Target, a bacterial polyketide cyclase: MAEYRLLTIWRIEAPLEEVYAAIRDSLRWPEWWPGVRNVEQVAPGDTDGINSVWRYSWQGPLPYRVAFEVCATRIEKLVAIEGTARGDLEGIGRWHFSRQDAVSVISCEWHVRSTRWWMNLIAPLARPMFIRNHALVMAQGGEGLARRLGALLVGQEHIDLMAATVPRAAKV

Starting binder, a 66-residue minibinder: MKDLTVTVDVVSVDEEDRSVTIRLTMEDEDGNVVSEDAVIYNDDDEDDLRYKGKELYLRALRRLLQ

Predicted structure:
């Protein structure tokens, strides 16, 4: 199965509480996040939202959709949200929230493998395409969130954590 | 110093035929762009995929050099 470990960082000039609330309220993601096509609550979880289950339909600029359910496994207010994904993608998603001066810093770690036959079939040729598509969806998210909050997106980064383990100059 | 930019994208997925169509796009330094498609079937193996990828690249290159 094709595996991806991707990190996105958004830097937004907005109060941390507003950023956290927007990410926490995943039912409203389609209102501001173009790549999120549909969100449904499958299970409510406890009063803190642990064990809540949400079904997402997700499409970037490429002509295919992925669908998966995320079970919230950890929620630390204003600090972290973690969940496990099952479906077309399986693994772990983790949000972290912090503040650097006047800027809220949001990171999203996405560590998944594909269960779709065609994604696994073409991955040897198409891994860069899948990474690019994910980065574009996440960039749309950062831009959409900043717009929704009336805030400035001061920067964003998209990192392939699996690519960082091979030094370029050490290829002997 | 004649660089080529090569990208691969998914054009379509046919769940009934269990196939995926990919597109290789090649652009040279002068801005000439060509694209070539290939169909990859569920029963293609890793060697089939490499062969189809190579053929796709060569078809695009041939057209670009016309």
């Amino acid at each position: 199965m094709a595996e991806y470990r991707l990190l996105t960082i958004w830097r937004i000039e907005a109060p941390l509480e507003e950023v956290y609330a927007a990410i926490r309220d995943s039912l409203r993601w389609p209102e501001w996040w173009p790549g999120v096509r549909n969100v449904e609550q499958v299970a409510p979880g406890d009063t803190d939202g642990i064990n809540s289950v949400w079904r997402y339909s997700w499409q970037g600029p490429l002509p295919y959709r992925v669908a998966f359910e995320v079970c919230a496994t950890r929620i630390e207010k204003l600090v972290a949200i973690e969940g496990t994904a099952r479906g077309d993608l399986e693994g772990i998603g983790r949000w972290h929230f912090s503040r650097q001066d006047a800027v809220s810093v949001i990171s999203c770690e996405w560590h998944v493998r594909s269960t779709r036959w065609w994604m696994n079939l073409i991955a040897p040729l198409a891994r860069p395409m899948f990474i690019r598509n994910h980065a574009l969806v996440m960039a749309q998210g950062g831009e959409g969130l900043a717009r929704r909050l009336g805030a400035l997106l001061v920067g964003q980064e998209h990192i392939d954590l699996m690519a960082a383990t091979v030094p370029r100059a050490a290829k002997v | 110093m004649k660089d080529l930019t090569v990208t691969v994208d998914v054009v379509s997925v046919d769940e009934e035929d269990r196939s995926v169509t990919i597109r290789l796009t090649m652009e040279d330094e002068d801005g000439n762009v060509v694209s070539e498609d290939a169909v990859i079937y569920n029963d293609d193996d890793e060697d089939d995929l490499r062969y189809k990828g190579k053929e796709l690249y060569l078809r695009a290159l041939r057209r670009l050099l016309q």

The site centered on a largely hydrophobic, helical stretch of the target (W117, W118, N120, L121, I122, P124, L125, A126, M129 and R132), bordered by loop residues L62, P63 and R116. Every residue named here with a number of 62 or above is the target's, and the rest are the binder's. All structures and binding outcomes were computed, not measured.

In the starting model, binder V10, V13, V20, I22, I40 and L49 covered the hydrophobic surface, D9 and E15 formed salt bridges, and the V8 backbone hydrogen-bonded to R132. Each mutant was compared with the baseline, the best design up to that point.

## Mutant 1: N42K and E46H

Loop residue N42 rested against target W117, while helix residue E46 had no stable contact. Modeling suggested that, upon these substitutions, the binder retained its affinity, and the baseline was unchanged. K42 still lay against W117, H46 made no lasting contact, and R18 lost its packing on W117. Lysine's methylene groups probably replaced asparagine adequately beside the indole ring.

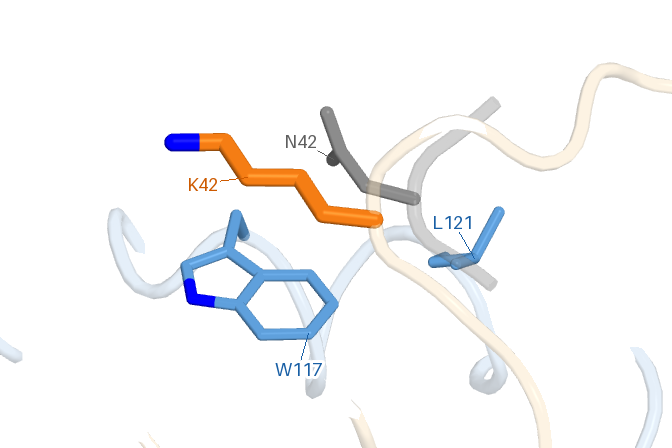
N42K beside target W117 and L121, with the old side chain gray, the new one orange and target residues blue, as in all close-ups. Only one of the repeated predictions is pictured each time, with dashes for its possible hydrogen bonds; a bond that most other predictions lack is treated as absent in the text.

## Mutant 2: D9T and D14F

On the first strand, D9 formed a salt bridge with target R132 and D14 grazed W117. This mutant was predicted to bind about as tightly as the baseline, and it was not adopted. T9 packed against M129, while F14 found no partner. Added packing by V8 and L49 may have offset the lost salt bridge and lost contacts at E15, R18 and V20.

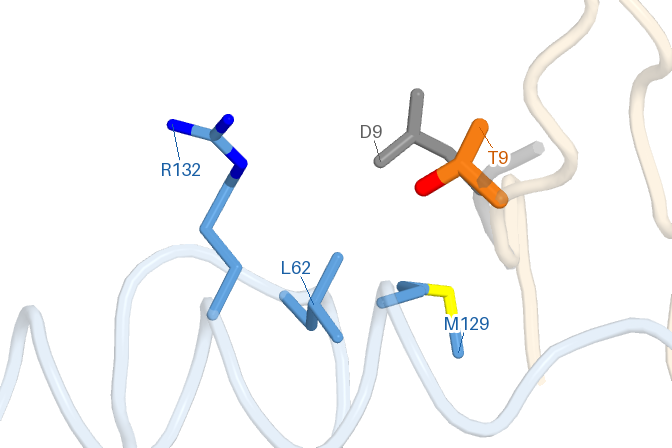
D9T with target L62, M129 and R132.

## Mutant 3: N42K and G53A

N42 lay against target W117, and helix residue G53 only brushed L125. Applied to this binder, the pair was predicted to be beneficial, and both entered the baseline. K42 behaved as in mutant 1, while A53 packed against L125. Alanine was the likelier contributor, since its methyl group adds hydrophobic contact and it favors helices more than glycine does, but it was not tested alone.

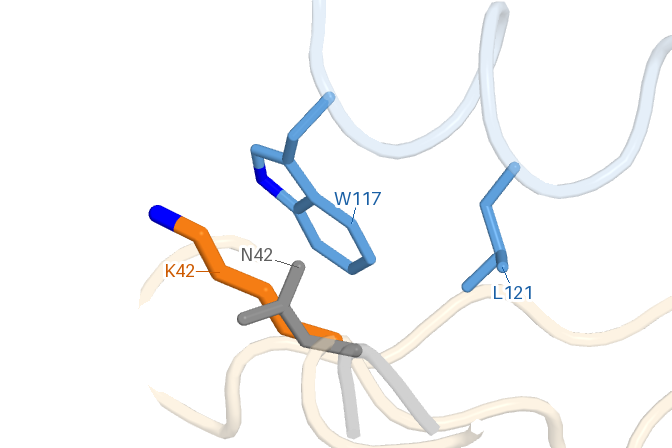
N42K with target W117 and L121.

## Mutant 4: V11L and E15Q

Strand residue V11 grazed target P63, while loop residue E15 formed a salt bridge with R116 and a hydrogen bond to W117. Modeling suggested a large loss of affinity, and the pair was dropped. The mutant could not be placed reliably on the target. Glutamine lacks the charge needed for the salt bridge, a plausible cause, though V11L may have contributed.

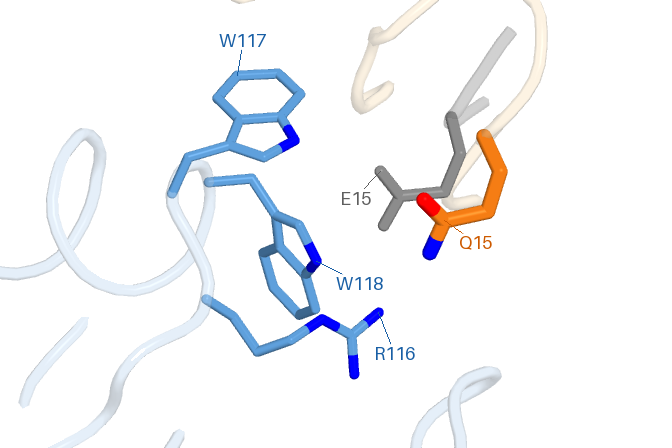
E15Q with target R116, W117 and W118.

## Mutant 5: V10N and S19D

V10 sat against target W118 and M129, and S19, on the second strand, lightly touched W117. This mutant was expected to bind far less tightly than the baseline, so it was discarded. The binder shifted: N10 additionally reached P63 and Y64, D19 remained peripheral, and E15 and I22 lost their interactions. A polar amide probably suited valine's hydrophobic surroundings poorly.

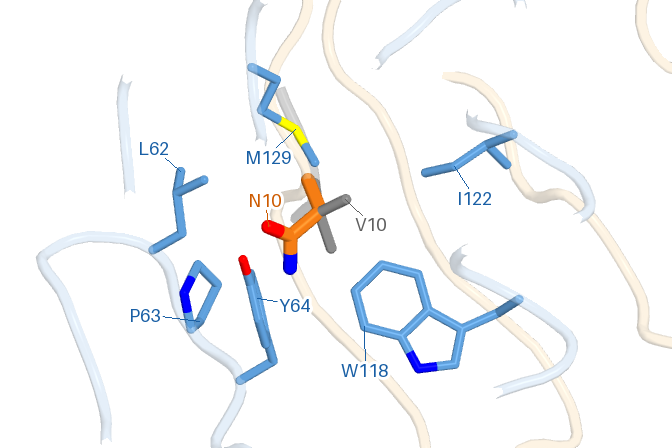
V10N with target L62, P63, Y64, W118, I122 and M129.

## Mutant 6: S19E and E46H

S19 was at the edge of target W117, and E46 lacked a stable partner. Together, the substitutions were predicted to benefit binding, and both were carried forward. E19 only grazed W117 and H46 only grazed P124, but E15 gained a hydrogen bond to W118. The new side chains' slight contacts did not explain the gain, which may have been indirect.

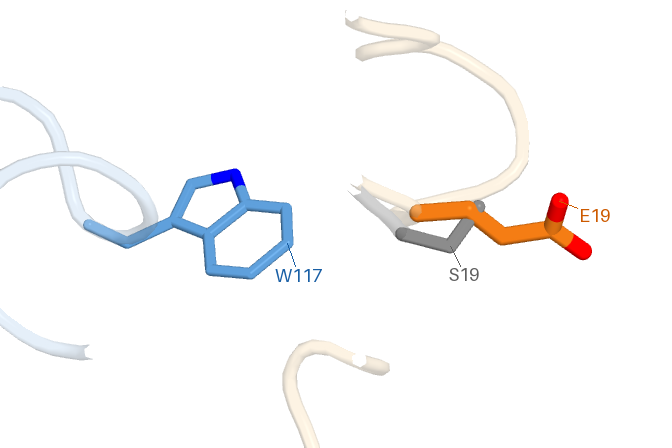
S19E with target W117.

## Mutant 7: R18D and I40E

R18, on the second strand, skimmed target W117, and I40, on the third, packed against L121 and I122. Modeling suggested that the binder lost affinity, and the baseline stood. In a shifted pose, D18 hydrogen-bonded to W117 and V8 and V10 gained packing, but E40 had no stable contact. The D9 salt bridge, the E15 bond to W118 and the K42 contact also disappeared. A carboxylate was probably a poor partner for the aliphatic L121 and I122.

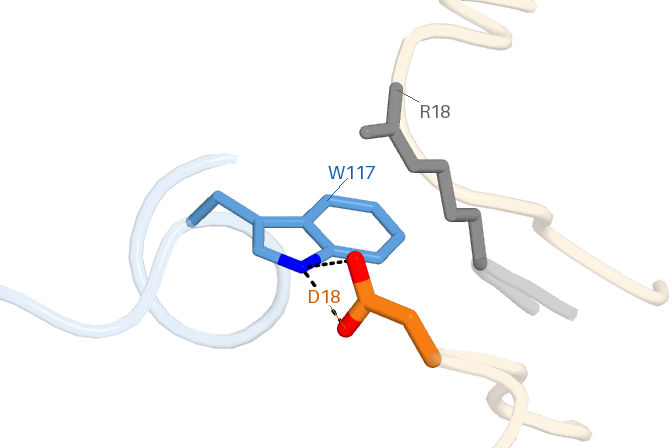
R18D with target W117.

## Mutant 8: Y41L and D44E

Strand residue Y41 brushed target W117 and L121, and loop residue D44 brushed L121. This mutant was predicted to bind less tightly than the baseline and was not kept. L41 packed against L121, but E44 lost contact, I40 left L121 and I122, and the D9 salt bridge broke. Packing gained by L41, V8, V10 and R18 apparently did not compensate.

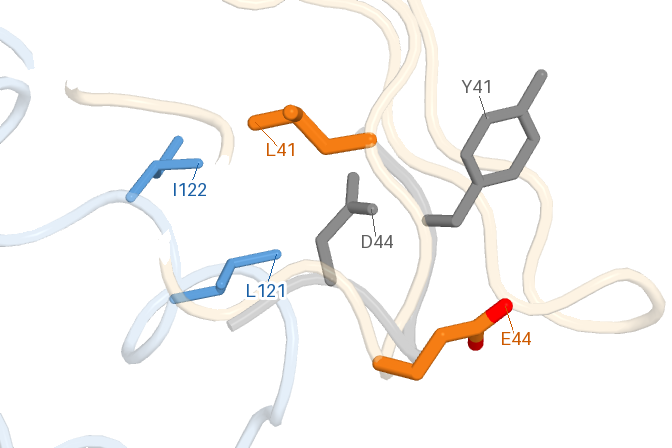
Y41L and D44E with target L121 and I122.

## Mutant 9: D9P and I22Q

D9 paired with target R132, and I22, on the second strand, rested on I122. The substitutions were predicted to be severely detrimental and were rejected. No trustworthy binding pose emerged. Losing the salt bridge had been tolerated in mutant 2, so likelier causes were proline disrupting the strand's backbone hydrogen bonding, or glutamine placing a polar group against I122.

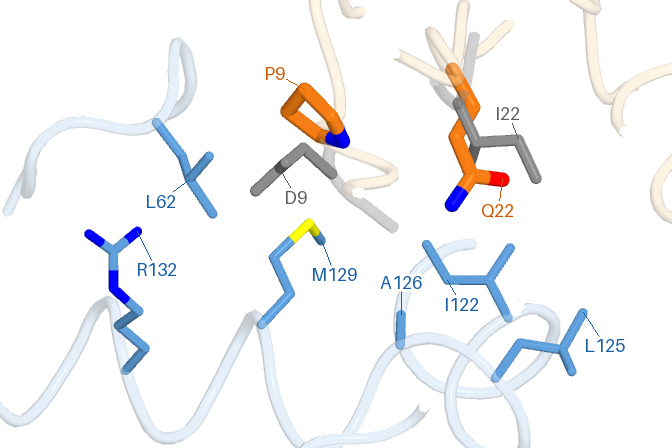
D9P and I22Q with target L62, I122, L125, A126, M129 and R132.

## Mutant 10: D9T and S12A

D9 bridged to target R132, and S12, on the same strand, grazed P63. Modeling suggested that the binder retained its affinity, and the baseline stayed. T9 again packed against M129, and A12 remained marginal. As in mutant 2, the salt bridge appeared dispensable when the strand-favoring threonine supplied a nonpolar contact instead.

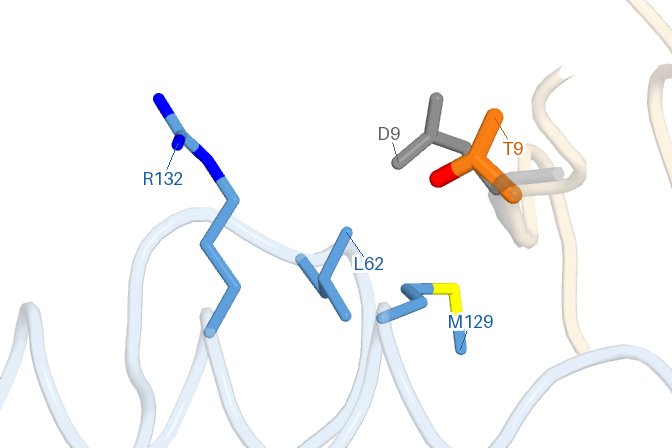
D9T with target L62, M129 and R132.

## Mutant 11: K42L and D44E

In the loop before the helix, K42 lay against target W117 and D44 lightly touched L121. This mutant was computed to bind far less tightly than the baseline, and neither substitution was retained. Its placement was too uncertain to assign contacts. Branched leucine may have fitted this loop poorly, although D44E, also present in mutant 8, could have been responsible.

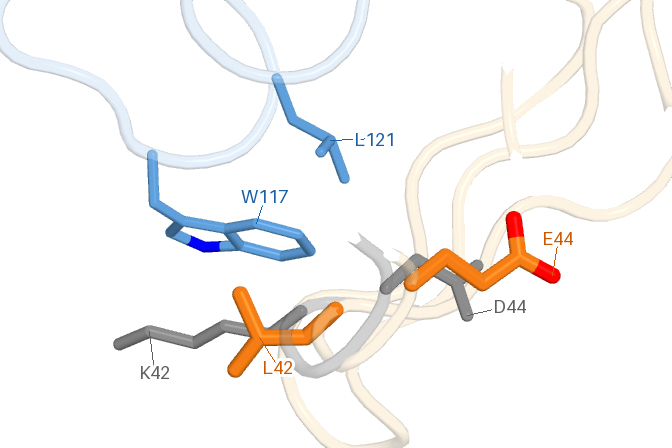
K42L and D44E with target W117 and L121.

## Mutant 12: E15W and K42Y

E15 held target R116 by a salt bridge and W117 and W118 by hydrogen bonds, while K42 flanked W117. The pair was predicted to be strongly detrimental and was set aside. The model settled on no dependable pose. Tryptophan could not reproduce the carboxylate's interactions, and the new aromatic rings may have crowded W117.

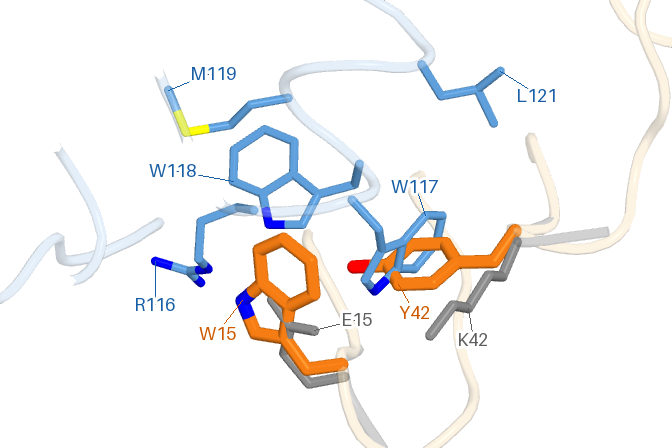
E15W and K42Y laid onto the baseline's pose, with target R116, W117, W118, M119 and L121.

## Mutant 13: V6L and I40L

V6, on the first strand, had no stable contact, whereas I40 lay against target L121 and I122. Modeling suggested that the binder gained affinity, and this became the baseline. L6 reached L125, which A53 no longer packed against, and L40 kept only L121. V8, V10 and D44 gained packing on A126, P63 and L121, respectively. Broader coverage of the nonpolar surface probably accounted for the gain.

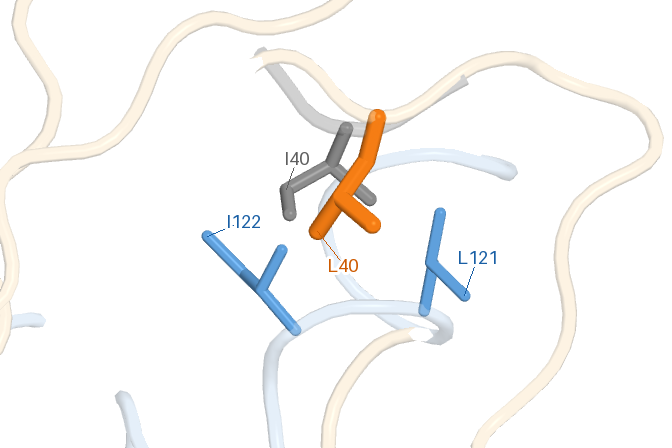
I40L with target L121 and I122.

## Mutant 14: D3W and H46Y

Loop residue D3 had no steady partner. In the current baseline, H46 hydrogen-bonded to the backbone of target N120 and L121 and packed against L121 and P124. This mutant was predicted to bind less tightly, so the baseline was kept. W3 made no stable contact, Y46 retained only P124, and D44 and L49 each lost packing. The larger phenol probably could not reproduce the imidazole's hydrogen-bond geometry.

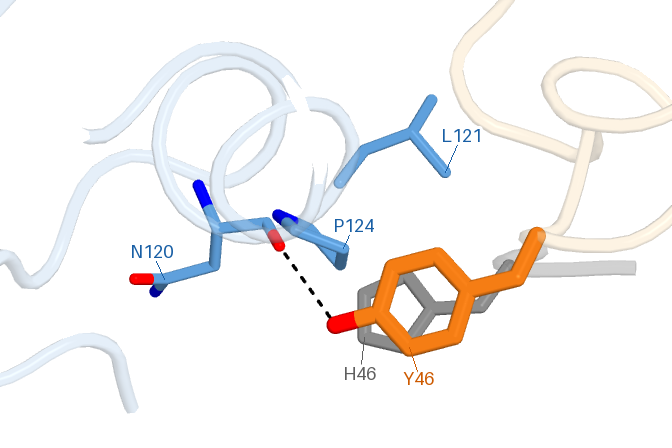
H46Y with target N120, L121 and P124.

## Mutant 15: L6K and R18T

L6 rested on target L125, and R18 skimmed W117. The pair was predicted to be detrimental and was not adopted. K6 scarcely reached L125, and T18 stayed peripheral. Packing rearranged along the first strand, and E15 lost its bonds to R116 and W117. Those losses, or a charge beside the hydrophobic L125, may explain the result.

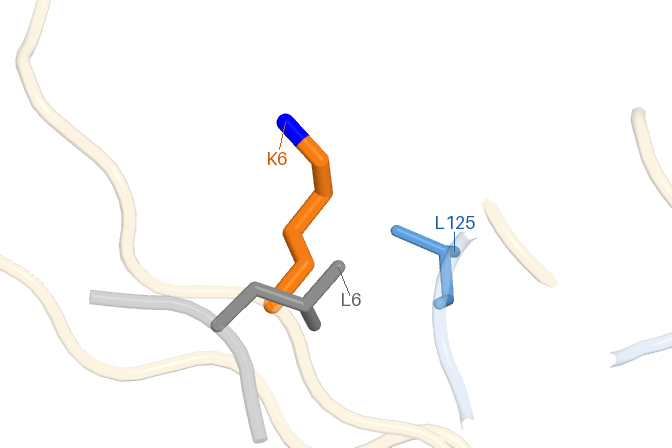
L6K with target L125.

## Mutant 16: R18K and D45T

R18 grazed target W117, and loop residue D45 grazed L121. Modeling suggested that the binder gained affinity, and both substitutions joined the baseline. K18 and T45 remained marginal. A53 regained its packing on L125, while L6 lost that contact and V10 lost P63. The contacts offered no clear explanation, though removing a charge near L121 may have helped.

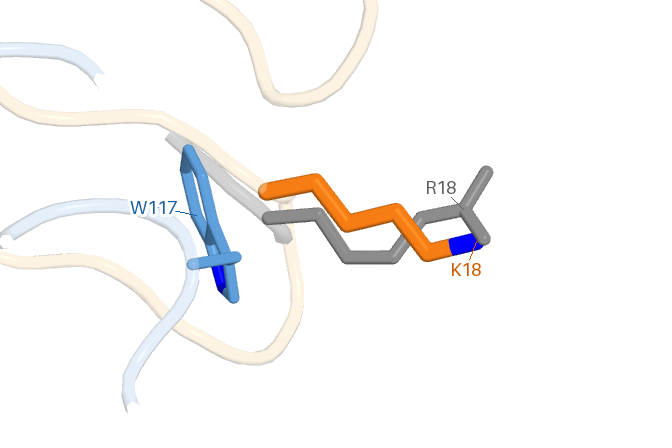
R18K with target W117.

## Mutant 17: K42F and H46M

K42 lay against target W117, while H46 bonded to the N120 and L121 backbone and packed against L121 and P124. This mutant was expected to bind far less tightly than the baseline, and it was discarded. F42 still contacted W117, but M46 kept only P124, and L49 lost contact with I122. Methionine's inability to replace the hydrogen bonds was a likely cause, although K42F may have shared responsibility.

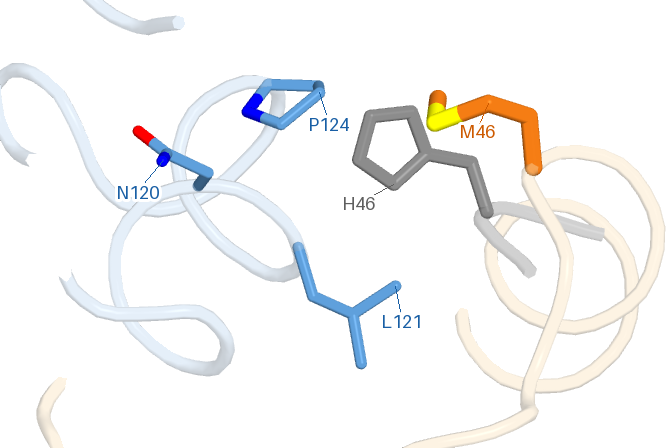
H46M with target N120, L121 and P124.

## The best design and the target's preferences

Mutant 16 was the best design overall, carrying V6L, R18K, S19E, I40L, N42K, D45T, E46H and G53A. Its interface was modeled with confidence, and it was predicted to bind far better than the starting binder.

Final sequence: MKDLTLTVDVVSVDEEDKEVTIRLTMEDEDGNVVSEDAVLYKDDTHDDLRYKAKELYLRALRRLLQ

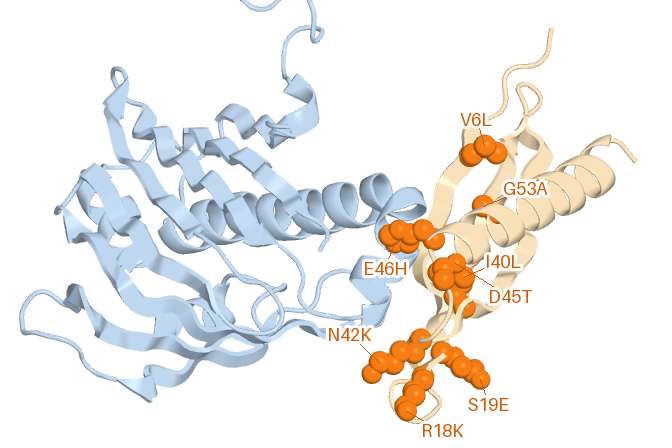
The final complex, with the target pale blue, the binder pale orange and side chains that differ from the start as orange spheres.

The predictions favored aliphatic binder side chains across the target's hydrophobic stretch: V10, V13 and V20 at W118, I22 at I122, L40 at L121, and V8, L49 and A53 around L125. They also favored specific polar partners at its margins, namely glutamate at position 15 for R116, W117 and W118, and histidine at 46 for the N120 and L121 backbone. Position 42 accepted lysine or asparagine beside W117, and position 9 accepted aspartate for R132 or threonine for M129.

The predictions disfavored polar or charged residues at binder positions 6, 10, 22 and 40, proline at 9, glutamate at 44, large hydrophobic residues at 42, and replacement of E15 or H46. Because substitutions were always tested in pairs, these preferences remained inferences about the individual positions.